Student: The target is large ribosomal subunit protein uL24.

Target sequence: MSRIKTHVKAGDQVEVIAGNHRGKKGKVLSVDAKKNQVVVEGVRVMKKTVRRSEENPEGGILDKDGPIHLSNVKKVG

Starting binder sequence: SLRARLRRRFERLYRRLSPRDKRHFIRAVRITVRNAEGSGLVSLSDLDVVLQDYGDNGEPFSESEYLSVADVIEIIHEVFLQ

Tutor: Every structure and binding effect discussed here is computed, not measured.

Student: What happens with Ile31Thr and Val49Thr together? The binder's Ile31, on helix 2, rests against target Asn36 and His69, and its Val49, on helix 3, against target Gln37, Pro67 and Ile68.

Tutor: This mutant comes out far behind the start in the prediction, with no reliable bound arrangement. Threonine keeps the branched shape but brings a hydroxyl into each contact, which probably weakens nonpolar packing. The pair alone cannot tell us which substitution matters more.

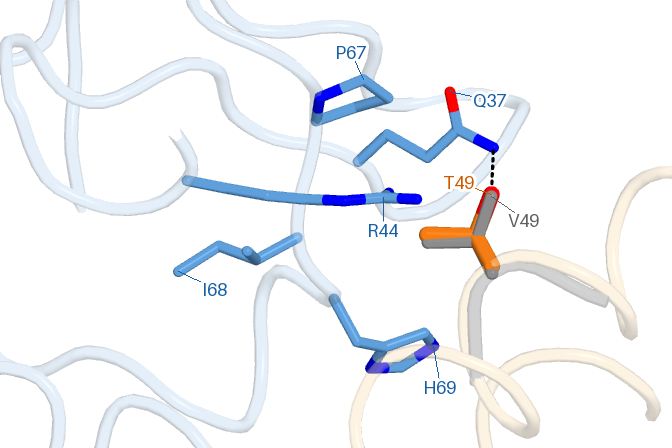
Val49Thr is shown with the old side chain in gray, the new one in orange, and target Gln37, Arg44, Pro67, Ile68 and His69 in blue. The close-ups each come from a single predicted structure, whose polar contacts are dashed; the text counts only contacts that most of the models share.

Student: And Tyr54Phe? Binder Tyr54, on helix 3, lies against target Ala18, Gly19 and Asn72, and hydrogen bonds to that asparagine.

Tutor: Predicted affinity is higher, and this becomes the working design. Phenylalanine keeps all three packing partners without the hydrogen bond. The ring seems to be what counts, and the hydroxyl may cost more to strip of water than its bond repays.

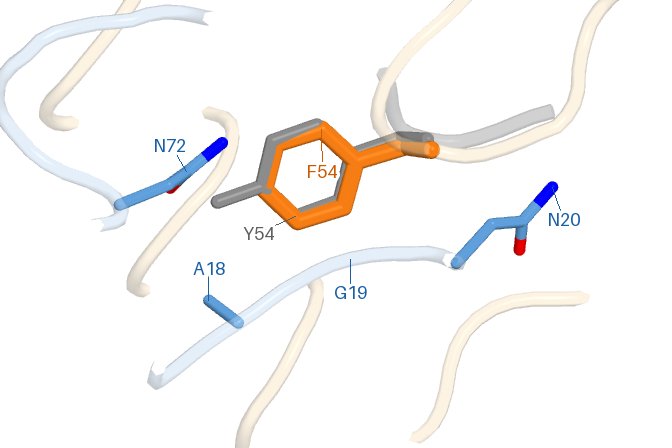
Tyr54Phe is shown with target Ala18, Gly19, Asn20 and Asn72.

Student: Binder Val50, also on helix 3, touches target His69. What does Val50Phe do?

Tutor: Computed binding goes down sharply. The binder has no dependable placement, so there are no new contacts to inspect, but a phenyl ring may be too bulky for the space beside the histidine.

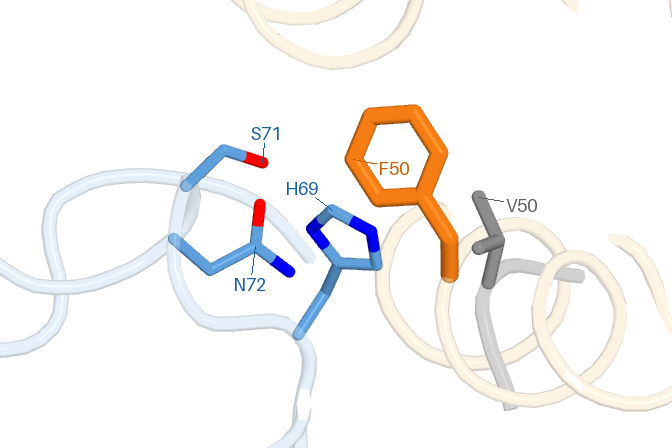
Val50Phe appears beside target His69, Ser71 and Asn72.

Student: How about Ala28His with Asp53Tyr? Binder Ala28, on helix 2, touches target His69. Binder Asp53, on helix 3, contacts target Ile68 and hydrogen bonds to target Asn72 and the His69 backbone, while its own backbone bonds to that of target Asn20.

Tutor: That is a predicted loss, and the binder docks differently. Its His28 hydrogen bonds to target Thr49 and touches Gly60 and Ile61 there. Its Tyr53 meets target Thr49, Arg52, Gly59 and Gly60 and bonds to the target's Glu58 backbone. Perhaps one or both larger side chains cannot fit the original site.

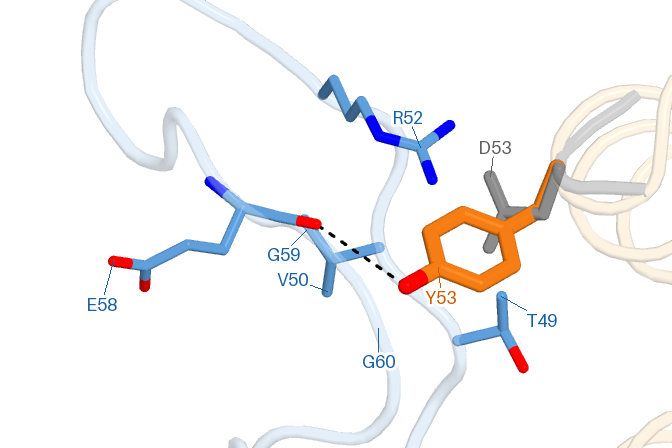
Asp53Tyr is shown with target Thr49, Arg52, Glu58, Gly59 and Gly60, the old binder overlaid on the new pose.

Student: What about Asn35Tyr plus Phe54Leu? In the working design, Asn35 on helix 2 only grazes target Ala33, Lys34 and Asn36, while binder Phe54 covers target Ala18, Gly19 and Asn72.

Tutor: Predicted affinity is much lower, and no convincing complex emerges. Leucine may lack the flat face that suits the target's small loop residues, or tyrosine may crowd its neighbours. The two effects cannot be separated here.

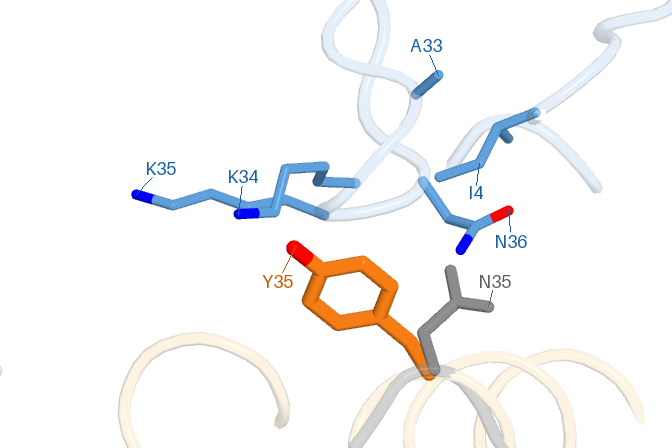
Asn35Tyr is overlaid on the earlier pose, near target Ile4, Ala33, Lys34, Lys35 and Asn36.

Student: And Asp53Leu alone, replacing the aspartate that bonds to target Asn20, His69 and Asn72?

Tutor: The predicted loss is large, with the binder's position left uncertain. Leucine is similar in size, but its side chain cannot accept hydrogen bonds, which suggests that this spot depends on the aspartate's polar contacts.

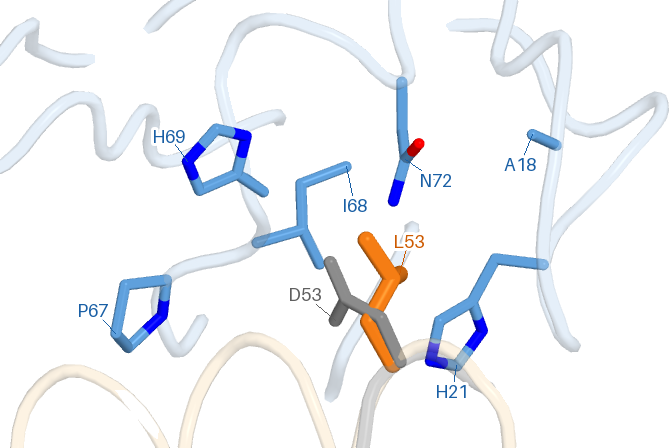
Asp53Leu is overlaid on the earlier pose, among target Ala18, His21, Pro67, Ile68, His69 and Asn72.

Student: Binder Asp46, on helix 3, leans on target Lys35. How does Asp46Ala fare?

Tutor: It comes out behind in the prediction. Alanine loses the lysine contact and only brushes target Gln37. The aspartate's reach probably helps, as may its negative charge near the lysine, although no salt bridge is modelled.

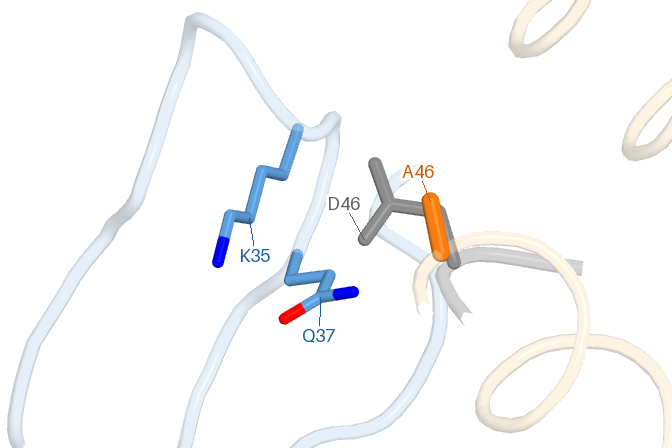
Asp46Ala is shown with target Lys35 and Gln37.

Student: What does His24Leu do? That binder histidine, on helix 2, sits against target Ala18.

Tutor: Computed binding goes down steeply, leaving no trustworthy pose. The ring's shape or polarity may matter, but the contact with alanine does not explain so large an effect.

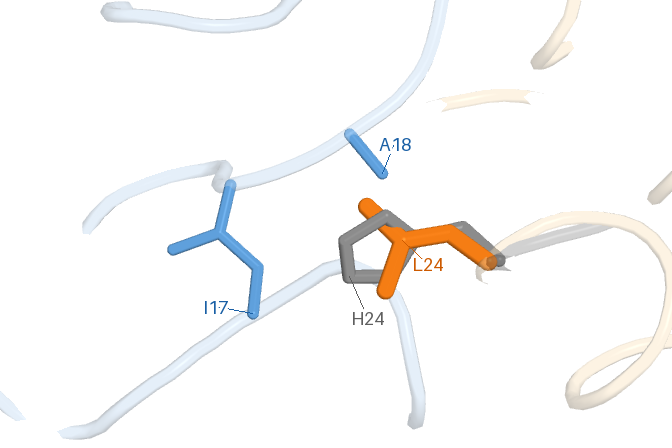
His24Leu appears beside target Ile17 and Ala18.

Student: And Ala28Ser with Asp48Glu? Binder Ala28 touches target His69, while binder Asp48, on helix 3, has no lasting contact with the target.

Tutor: The pair gives a predicted gain, so both join Phe54 in the working design. Binder Ser28 still touches target His69 and adds a hydrogen bond to target Ser71, while binder Glu48 finds no steady partner. A small side chain gaining a bond is a plausible reason, but neither substitution is seen alone.

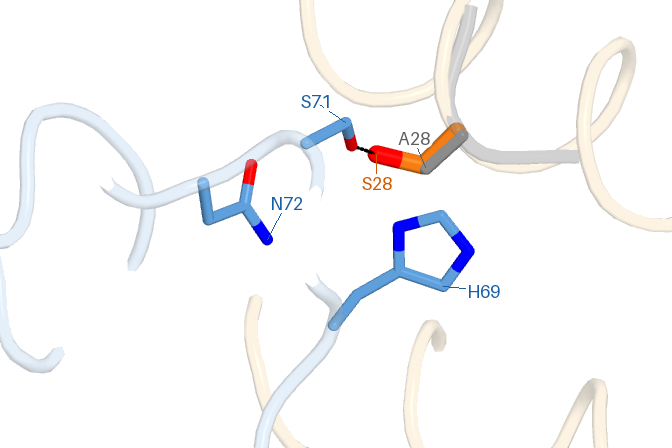
Ala28Ser is shown with target His69, Ser71 and Asn72.

Student: What about Asp46Thr with Asp53Leu? The first aspartate meets target Lys35, and the second bonds to target Asn20, His69 and Asn72.

Tutor: This mutant falls far behind in the prediction and cannot be placed with confidence. Asp53Leu alone causes a large predicted loss in the previous working design, so it could account for this one. The threonine's effect stays unknown.

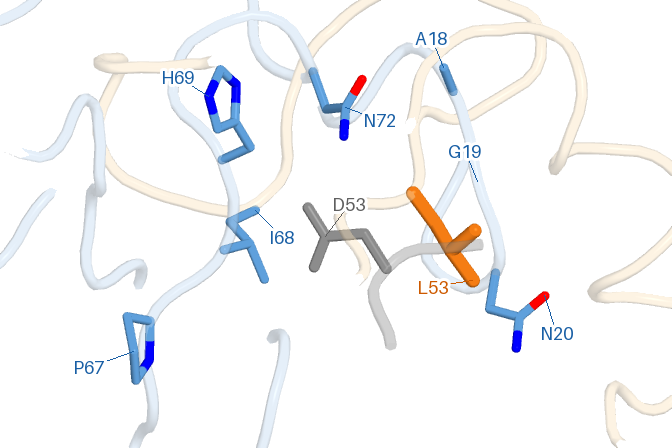
Asp53Leu is overlaid on the earlier pose, with target residues including Asn20, Ile68, His69 and Asn72.

Student: How does Val49Thr do by itself, where valine contacts target Gln37, Pro67 and Ile68?

Tutor: Predicted affinity is lower. Threonine hydrogen bonds to target Gln37 and still touches Ile68, but loses Pro67. Elsewhere, binder Arg27 gains contact with target Ser71, binder Ile31 leaves target Asn36, and binder Asn35 loses a bond to the target's Lys34 backbone. The added hydrogen bond apparently does not make up for the lost nonpolar fit.

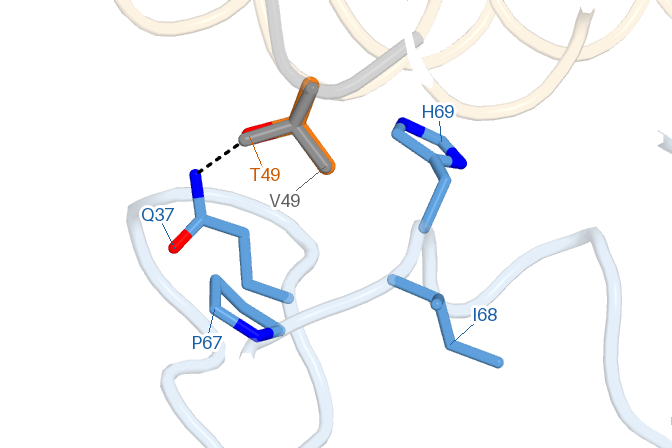
Val49Thr appears with target Gln37, Pro67, Ile68 and His69.

Student: And Val50Ile, at the binder valine that meets target His69?

Tutor: Computed binding is about the same, so the working design keeps valine. Isoleucine holds the histidine contact. Binder Ser28 gains a bond to target Asn72, while binder Asn35 loses its bond to the target's Lys34 backbone. There seems to be room for one more carbon, though not for phenylalanine's ring.

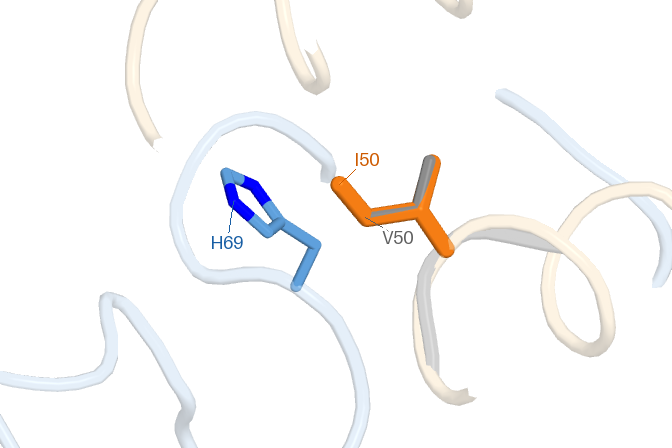
Val50Ile is shown beside target His69.

Student: What if Val49Thr comes with Phe54Tyr? The valine sits on target Gln37, Pro67 and Ile68, and the phenylalanine on target Ala18, Gly19 and Asn72.

Tutor: A large predicted loss follows. Threonine again bonds to target Gln37 and loses Pro67. Tyrosine bonds to target Asn72 but packs only against Gly19. The drop exceeds that of Val49Thr alone, which supports the idea that the tyrosine hydroxyl is a liability here.

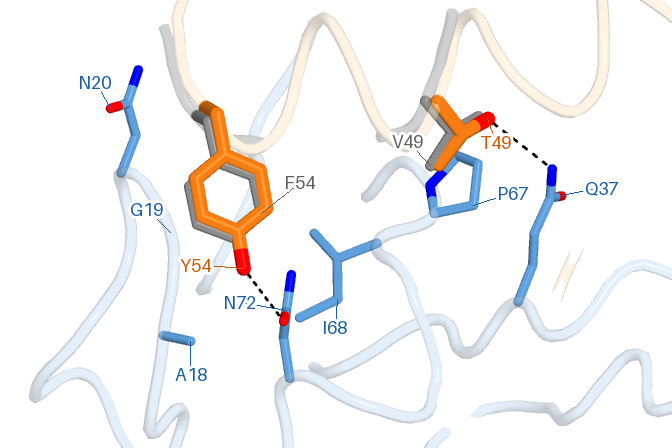
Val49Thr and Phe54Tyr are shown with target Ala18, Gly19, Asn20, Gln37, Pro67, Ile68 and Asn72.

Student: In the working design, Asn35 hydrogen bonds to the backbone of target Lys34. What does Asn35Ser do?

Tutor: Computed binding goes up, and the serine is carried forward. It hydrogen bonds to target Asn36 instead. The asparagine's contacts shift from mutant to mutant, so a shorter polar side chain may fit this spot more readily.

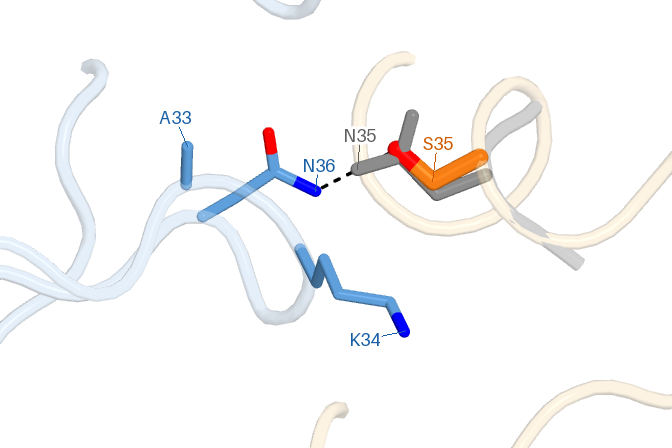
Asn35Ser appears with target Ala33, Lys34 and Asn36.

Student: How about Arg20Asp with Ile31Leu? Binder Arg20, on helix 2, bonds to the target's Ile17 backbone and lies against target Arg22, despite their like charges. Binder Ile31 touches target Asn36 and His69.

Tutor: The mutant comes out behind in the prediction. Binder Asp20 forms a salt bridge with target Arg22 but loses the backbone bond. Binder Leu31 still touches target His69, and bonds through its backbone to target Asn36 instead of packing there. Binder Asp21 gains a bond to the target's Gly19 backbone and binder His24 reaches target Ile17, while binder Arg27 loses its bond to the target's Ser71 backbone. The lost bonds and altered packing may outweigh the charge pairing, though neither substitution can be singled out.

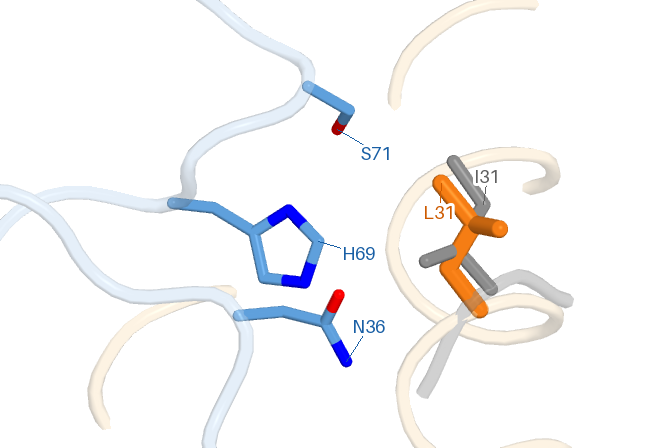
Ile31Leu is shown with target Asn36, His69 and Ser71.

Student: And Val49Asn, at the valine lying on target Gln37, Pro67 and Ile68?

Tutor: Predicted affinity is far lower. Asparagine touches target Gln37 and bonds to the Pro67 backbone but loses Ile68, and binder Asp46 parts from target Lys35. As with threonine, a hydrogen bond seems a poor trade for nonpolar packing, and asparagine also gives up valine's shape.

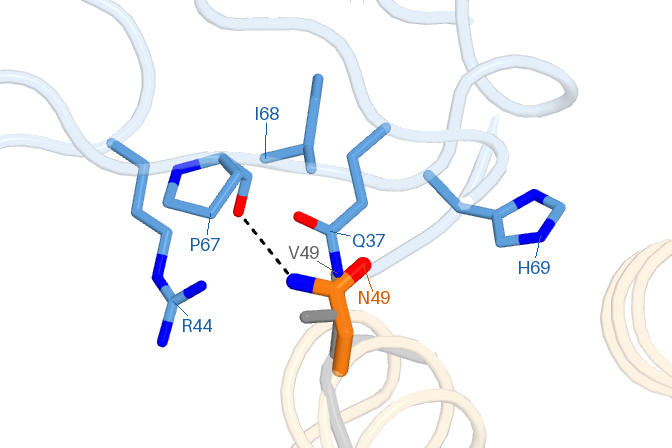
Val49Asn appears among target Gln37, Arg44, Pro67, Ile68 and His69.

Student: What does Ile31Thr do alone, where isoleucine meets target Asn36 and His69?

Tutor: It brings a large predicted loss. Threonine touches the same two residues, so the contacts do not explain the drop. It may simply bury less nonpolar surface while placing a hydroxyl where it has no partner.

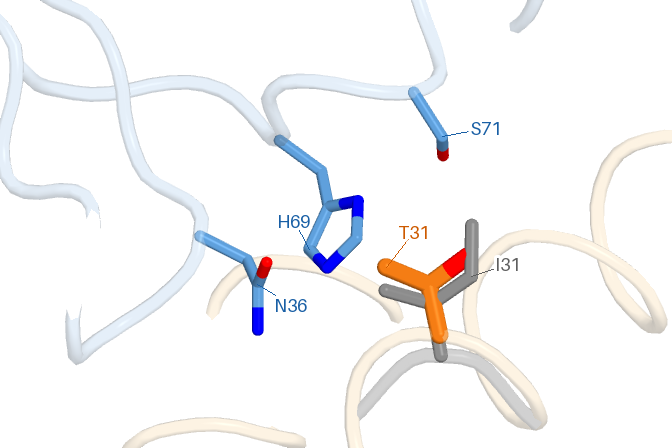
Ile31Thr is shown beside target Asn36, His69 and Ser71.

Student: Which design ranks highest overall?

Tutor: The one carrying Ala28Ser, Asn35Ser, Asp48Glu and Tyr54Phe. It comes out far ahead of the start in the prediction, with a confidently modelled interface.

Its sequence: SLRARLRRRFERLYRRLSPRDKRHFIRSVRITVRSAEGSGLVSLSDLEVVLQDFGDNGEPFSESEYLSVADVIEIIHEVFLQ

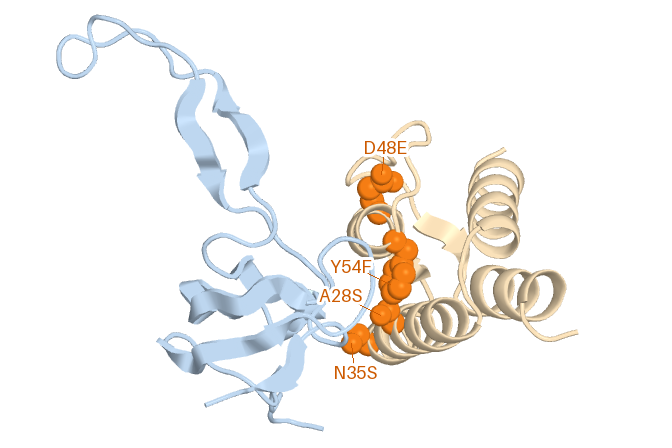
The whole complex is shown with the target in pale blue, the binder in pale orange, and side chains that differ from the start as orange spheres.

Student: So what does this target want from a binder?

Tutor: The predictions favor two helices gathered around target His69 and the neighbouring loops. On binder helix 3, they favor nonpolar Val49 against target Pro67 and Ile68, valine or isoleucine at 50, hydrogen-bonding Asp53, a plain phenyl ring at 54, and Asp46 near target Lys35. On binder helix 2, they favor keeping His24 and Ile31, with a small polar serine at 35. Binder Ser28 and Arg20 also belong to the preferred design, though the evidence for each comes from paired substitutions.

The binder changes to avoid are polar side chains at 49, threonine at 31, a bulky ring at 50, alanine at 46, and leucine at 24 or 53. An extra hydrogen bond or salt bridge is no assurance of higher predicted affinity, especially when existing packing is lost along the way.